# Shaping a nanobody against a PadR family regulator

The target is a PadR family transcriptional regulator from Eubacteriales, possibly just one domain of the full protein. The binder is a nanobody of 118 residues.

Target sequence: MAEEIKEKKCACKGGNLDRFIQPIILLILAEEADTGYGVFKKMGEFSMFRESRPDATGVYRYLRIMEQRELLEQFESREAENKYKMKYRITKEGRECLANWKVTLTAYADAISELVGRMEEKEAKGYQL

Starting nanobody: QVQLVESGGGLVQAGGSLRLSCAASGSTLRGFAVGWYRQAPGKERELVAAISWSGKNIYYADSVKGRFTISRDNAKNTVYLQMNSLKPEDTAVYYCAAFSFGRNRWYWGQGTQVTVSS

Predicted starting complex, target first:
């Protein structure tokens, strides 16, 4: 318990991927409307989540928040005779948000690449990182 | 105060070329990711190309891949969109938008009209 809590508090252990959840959900739903569970499953197809994806409860919370922000909307989808599912689909506002994410993510990619590059430079000079 | 000014728009025949410029004042663009957006009448604004501040990460919309090239010239504090093989469907107001990672802010230009006649 205490040791596990310590590990999760340090970002270096890979916790707190919240920054990527919203653009991934938008990307998934921009291709096809889906249920909350369907979105959760499709997140596991991304390489960064293949071995450890966010839990389903967290994903559902993100979907609810994104709907409240009008990036997504729910609708009733007919799956079979008298069988219906609630699905999410991306809105006009969500598509605009996804477009903006493409620009901001290019900035994040540069920031991450610079940081890793600086670490590699110090290792080449013999510094222990 | 950061300002972005687009230029280079105009009327061109299908198959022609234009180069749009996005010049910045009030700050260098070196710390900015820049996107070119366009909006045709009655349509939603769409991102057509983006370039990171290092130039290493570039995005193109499928509709413009192979025809448009985004680039930046840090000495002139300007980002360009070279548009070749223009089609009537490319007719739109084109906007330059810049995102500063360090300031966590967006800046938008006023737009430049591109009209492609058949």

The site is a helical stretch of the target from K92 to S113, where V103, A107 and Y108 lie among polar residues such as N100, K102, T106 and D110. Numbering runs sequentially along each chain, without an antibody scheme, and every mutation is in the binder. All structures and outcomes here are computed predictions, unverified by experiment.

## F99T/F101V

In the binder's CDR3 loop, F99 rests against target T104 and A107, and F101 against target A107, Y108 and A111. Would F99T/F101V tighten or loosen the grip?

Tighten it, the model predicts, and this candidate becomes the current lead. Binder T99 only grazes the helix, while V101 keeps target A107 and Y108. Binder W53 and W106 also lose some packing, so the contacts don't explain the gain. Perhaps two phenylalanines crowd this surface.

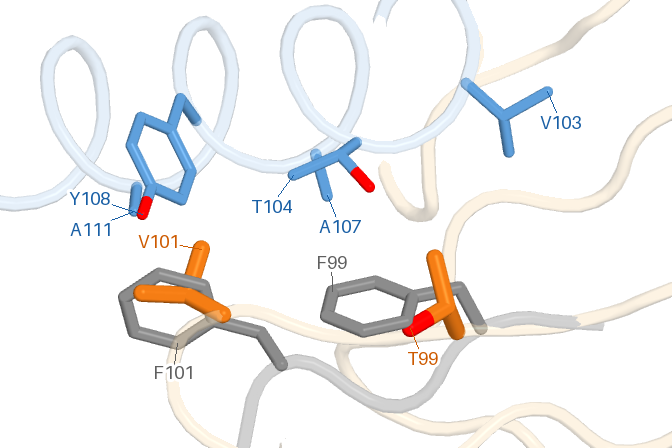
F99T/F101V beside target V103, T104, A107, Y108 and A111, with old side chains gray, new ones orange and target residues blue. Here and below, any dashes link polar atoms that lie close in one sampled model; some don't hold up in repeat predictions, and the text doesn't count them.

## A50G

Binder A50, in CDR2, lightly brushes target V103 and T106. How does predicted affinity change with A50G?

It falls. Glycine makes no lasting contact, suggesting that alanine's methyl group fills a small space or steadies the strand.

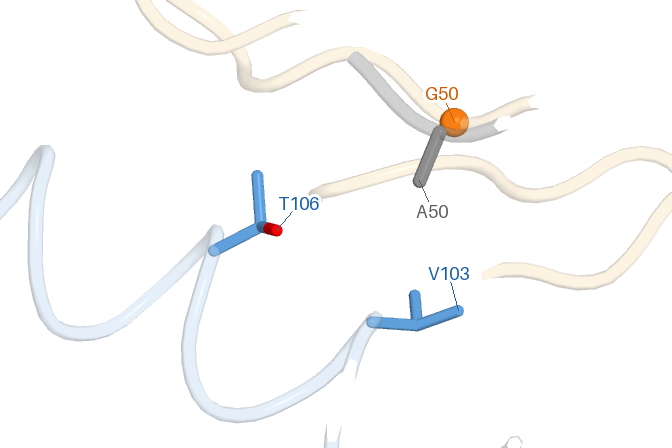
A50G near target V103 and T106.

## I51T/Y59R

In CDR2, I51 skims target T106 and Y59 lies against target K102. Is I51T/Y59R a stronger or weaker binder than the current lead?

Much weaker, by prediction, with no reliable binding pose. Arginine beside the target's lysine could be repelled, or threonine could disturb the nanobody's own packing; the pair leaves the cause open.

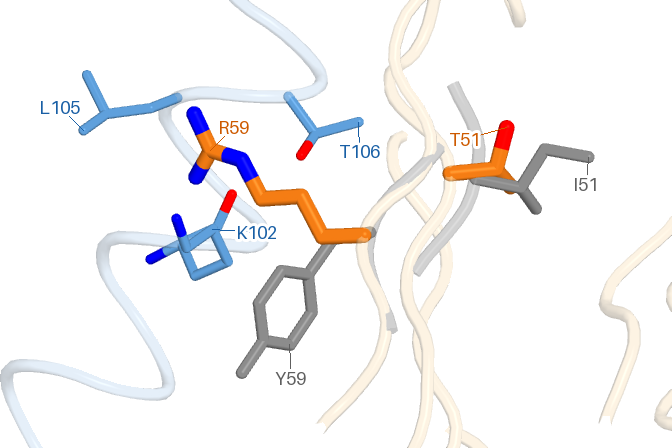
I51T/Y59R overlaid on the earlier design's pose, with target K102, L105 and T106.

## N57S/T99D

Binder N57 in CDR2 hydrogen-bonds to target D110, while T99 grazes target V103, T104 and A107. Would N57S/T99D firm up or loosen the hold?

Loosen it greatly, in the model, which cannot place this candidate with confidence. Serine may be too short for the hydrogen bond, and burying aspartate against a largely nonpolar patch is probably costly.

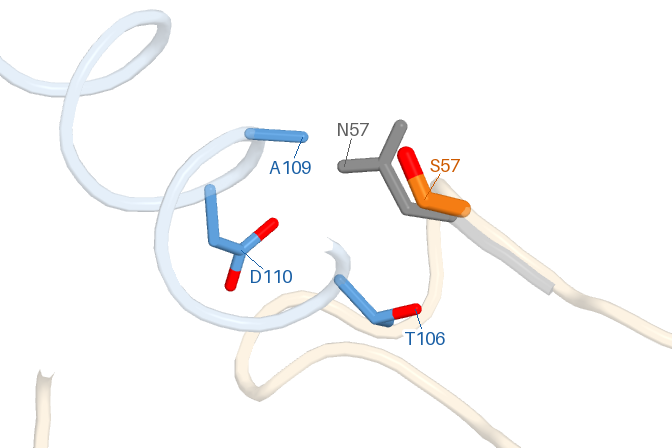
N57S overlaid on the earlier design's pose, with target T106, A109 and D110.

## S54G/S100N

Binder S54 in CDR2 holds target D110 through backbone and side-chain hydrogen bonds, and S100 in CDR3 just reaches target A107. What does S54G/S100N do to predicted affinity?

It drops. Glycine keeps only the backbone bond, and the new asparagine finds no stable partner. Losing the hydroxyl that binds the target's carboxylate is a plausible cause, though not an isolated one.

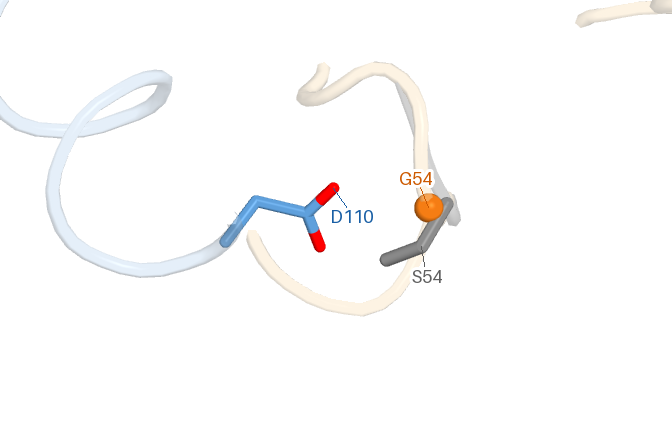
S54G beside target D110.

## W106F

Binder W106, in CDR3, leans on target N100 and V103. Does W106F make a stronger binder or a weaker one?

A stronger one, as computed, and it becomes the current lead. Phenylalanine touches the same residues, so the contacts offer no explanation. The smaller ring may simply fit more comfortably.

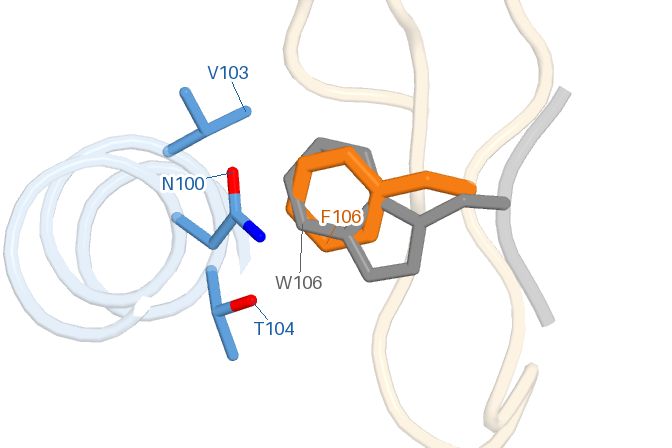
W106F with target N100, V103 and T104.

## W53R/S100F

Binder W53 in CDR2 has only a glancing contact with target D110, as S100 does with target A107. Would W53R/S100F tighten or loosen the grip?

Loosen it, according to the prediction. R53 meets target D110 and forms a salt bridge with target E114, but F100 makes no steady contact and binder A33 loses target T106. An exposed salt bridge may be worth too little to offset a poorer fit nearby.

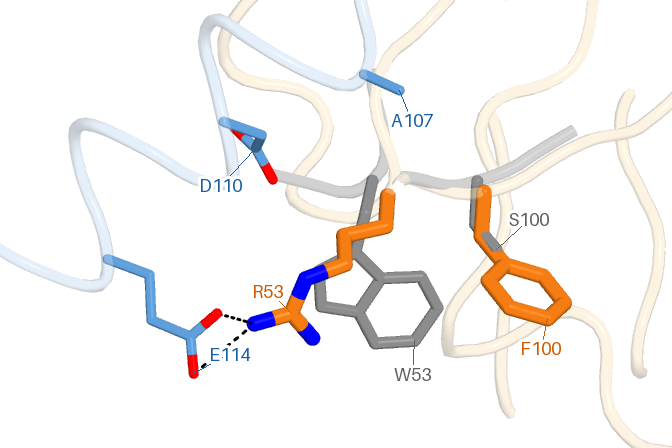
W53R/S100F with target A107, D110 and E114.

## S54G/N57T

In the current lead, S54 still hydrogen-bonds to target D110, while N57 sits against target A109. Where does predicted affinity go with S54G/N57T?

Down. T57 touches target T106 as well as A109, but G54 again lacks the side-chain bond. Both candidates carrying S54G fare worse, which points toward the serine hydroxyl without proving its role.

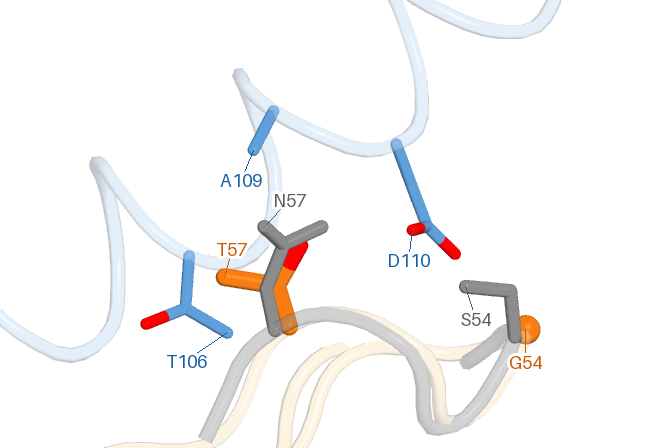
S54G/N57T with target T106, A109 and D110.

## S52R

Binder S52, in CDR2, nestles against target T106 and D110 and hydrogen-bonds to the latter. Is S52R stronger or weaker than the current lead?

Far weaker in the model, and no convincing pose emerges. Arginine complements aspartate in charge, but there is probably no room for it here.

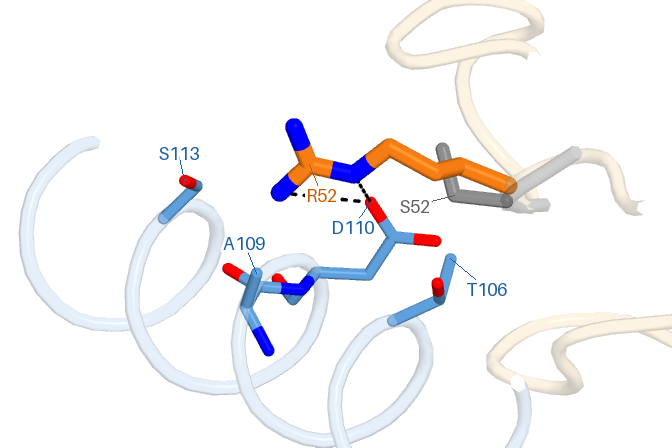
S52R with target T106, A109, D110 and S113.

## N57Y/Y59S

Binder N57 touches target A109, and Y59 both lies along and hydrogen-bonds to target K102. Would N57Y/Y59S tighten or slacken the hold?

Tighten it, by prediction, making this the current lead. Y57 spreads across target A109, D110 and S113 and hydrogen-bonds to that serine. S59 scarcely reaches target K102, and binder S52 loses its hydrogen bond to target D110. The new ring's broad contact plausibly outweighs these losses, although neither mutation is tested alone.

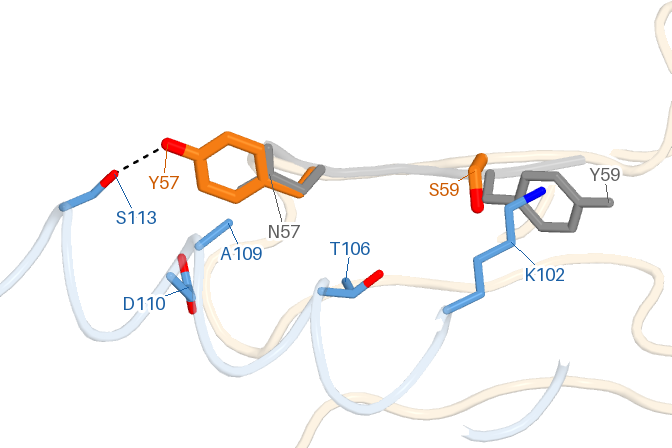
N57Y/Y59S with target K102, T106, A109, D110 and S113.

## A33L/S52L

Binder A33, in CDR1, fits against target V103, T106 and A107, and S52 against target T106 and D110. How does predicted affinity respond to A33L/S52L?

It falls sharply, leaving no trustworthy pose. Both small residues sit close to the helix, so leucine at either position could push the partners apart.

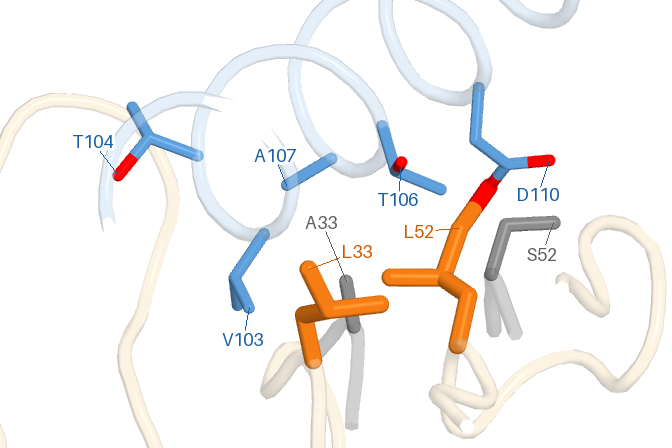
A33L/S52L with target V103, T104, T106, A107 and D110.

## I51V

Binder I51 makes only marginal contact with target T106. Is I51V a stronger binder or a weaker one?

Neither; it is predicted to bind about equally, and the current lead stays. Valine skims the same residue, so isoleucine's extra carbon seems to matter little.

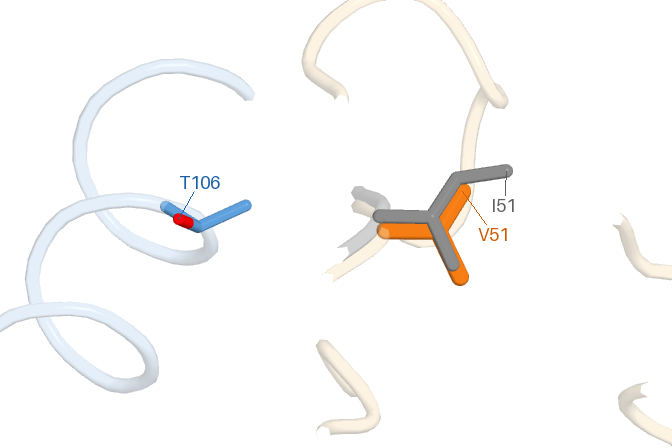
I51V near target T106.

## S52A/S100D

Binder S52 presses on target T106 and D110, while S100 brushes target A107. Would S52A/S100D tighten or loosen the grip?

Likely neither, the model suggests, and the pair is not kept. A52 retains target D110, and D100 still only brushes target A107. With serine's hydrogen bond already gone, small size may be what counts at binder position 52.

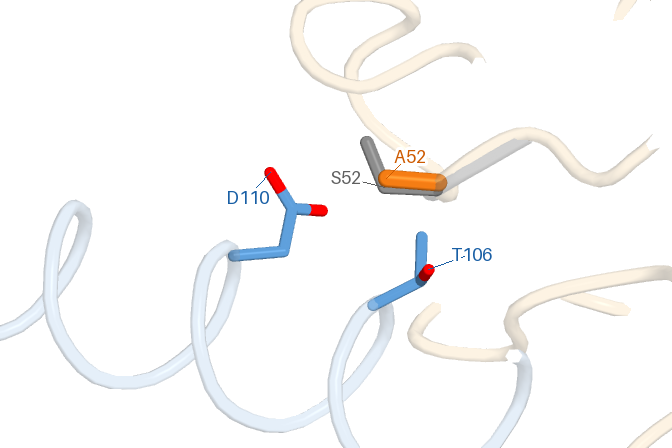
S52A with target T106 and D110.

## I51L/V101A

Binder I51 skims target T106, and V101 rests on target A107 and Y108. What happens to predicted affinity with I51L/V101A?

It holds steady, so the current lead is unchanged. L51 behaves much like isoleucine, and A101 keeps only target Y108. Target D110 regains its hydrogen bond from binder S52 but loses one from the W53 backbone, changes that may roughly cancel.

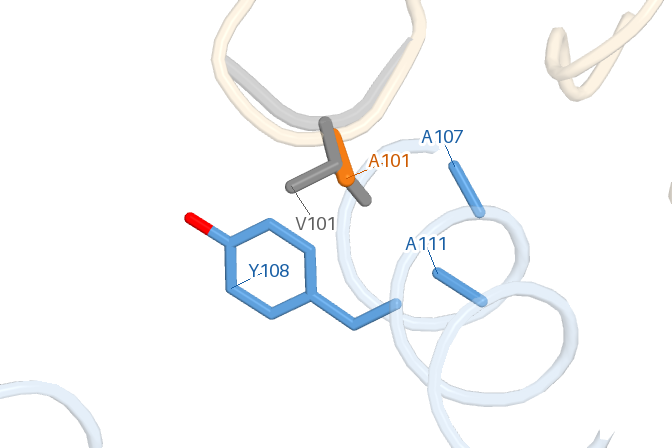
V101A with target A107, Y108 and A111.

## W53F/S59N

Binder W53 bonds to target D110 through its backbone, and S59 hardly meets target K102. Is W53F/S59N stronger or weaker than the current lead?

Neither; modelled binding is about the same, and the mutations are left behind. F53 preserves the backbone bond, while N59 contacts target K102 and hydrogen-bonds to target T106. Binder A33 and T99 lose their packing against target V103, perhaps offsetting those gains.

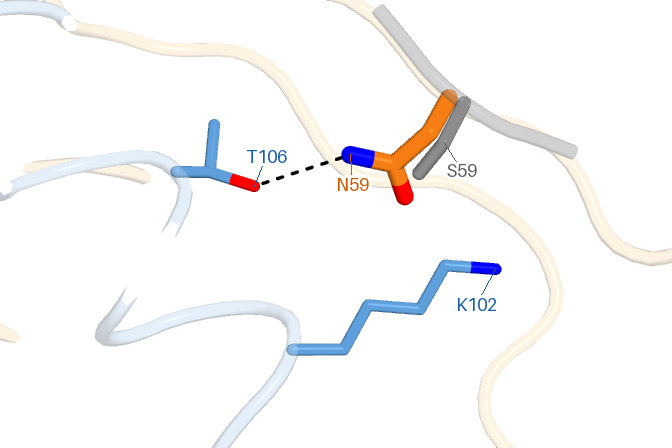
S59N with target K102 and T106.

## G35T

Binder G35, in CDR1, lies just within reach of target V103. How does G35T change predicted affinity?

It falls steeply. Threonine now presses on target V103, but binder A33 and Y37 both lose that residue, and Y37 also loses its hydrogen bond to target N100. The added side chain seems to act as a wedge.

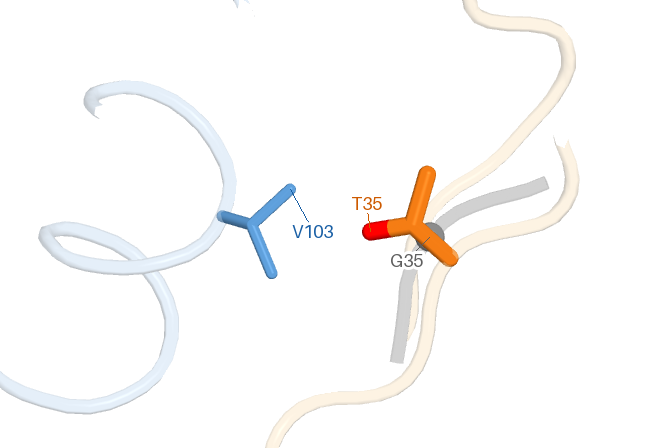
G35T beside target V103.

## What this target wants from a binder

The best design combines F99T/F101V, W106F and N57Y/Y59S. It is predicted to bind far better than the starting nanobody, with moderate confidence in the modelled interface.

Final nanobody: QVQLVESGGGLVQAGGSLRLSCAASGSTLRGFAVGWYRQAPGKERELVAAISWSGKYISYADSVKGRFTISRDNAKNTVYLQMNSLKPEDTAVYYCAATSVGRNRFYWGQGTQVTVSS

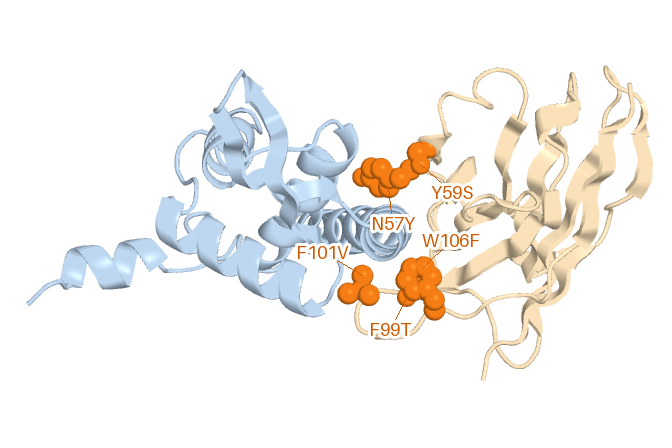
The final complex, with the target pale blue, the binder pale orange and side chains that differ from the start as orange spheres.

The predictions favor small binder residues where the helix comes closest: alanine at 33, glycine at 35, alanine over glycine at 50, and serine or alanine at 52. Binder Y37, L47 and F106 gather around target V103, with phenylalanine preferred to tryptophan at 106. In CDR3, the compact pair T99 and V101 does better than two phenylalanines.

Toward one end of the site, the favored design holds target D110 with the backbone of binder 53 and 54 and the S54 hydroxyl. Binder Y57, paired with a small polar residue at 59, extends the contact to target S113. At the other end, framework E44 and R45 form salt bridges with target R95 and E96, though no mutation tests them. Binder position 51 tolerates isoleucine, valine or leucine.

The predictions argue against added bulk at binder positions 35 and 52. Less directly, since the evidence comes from paired mutations, they also discourage bulk at 33, glycine at 54, arginine at 59 and aspartate at 99. Against this helix, they favor a close overall fit above any single new contact.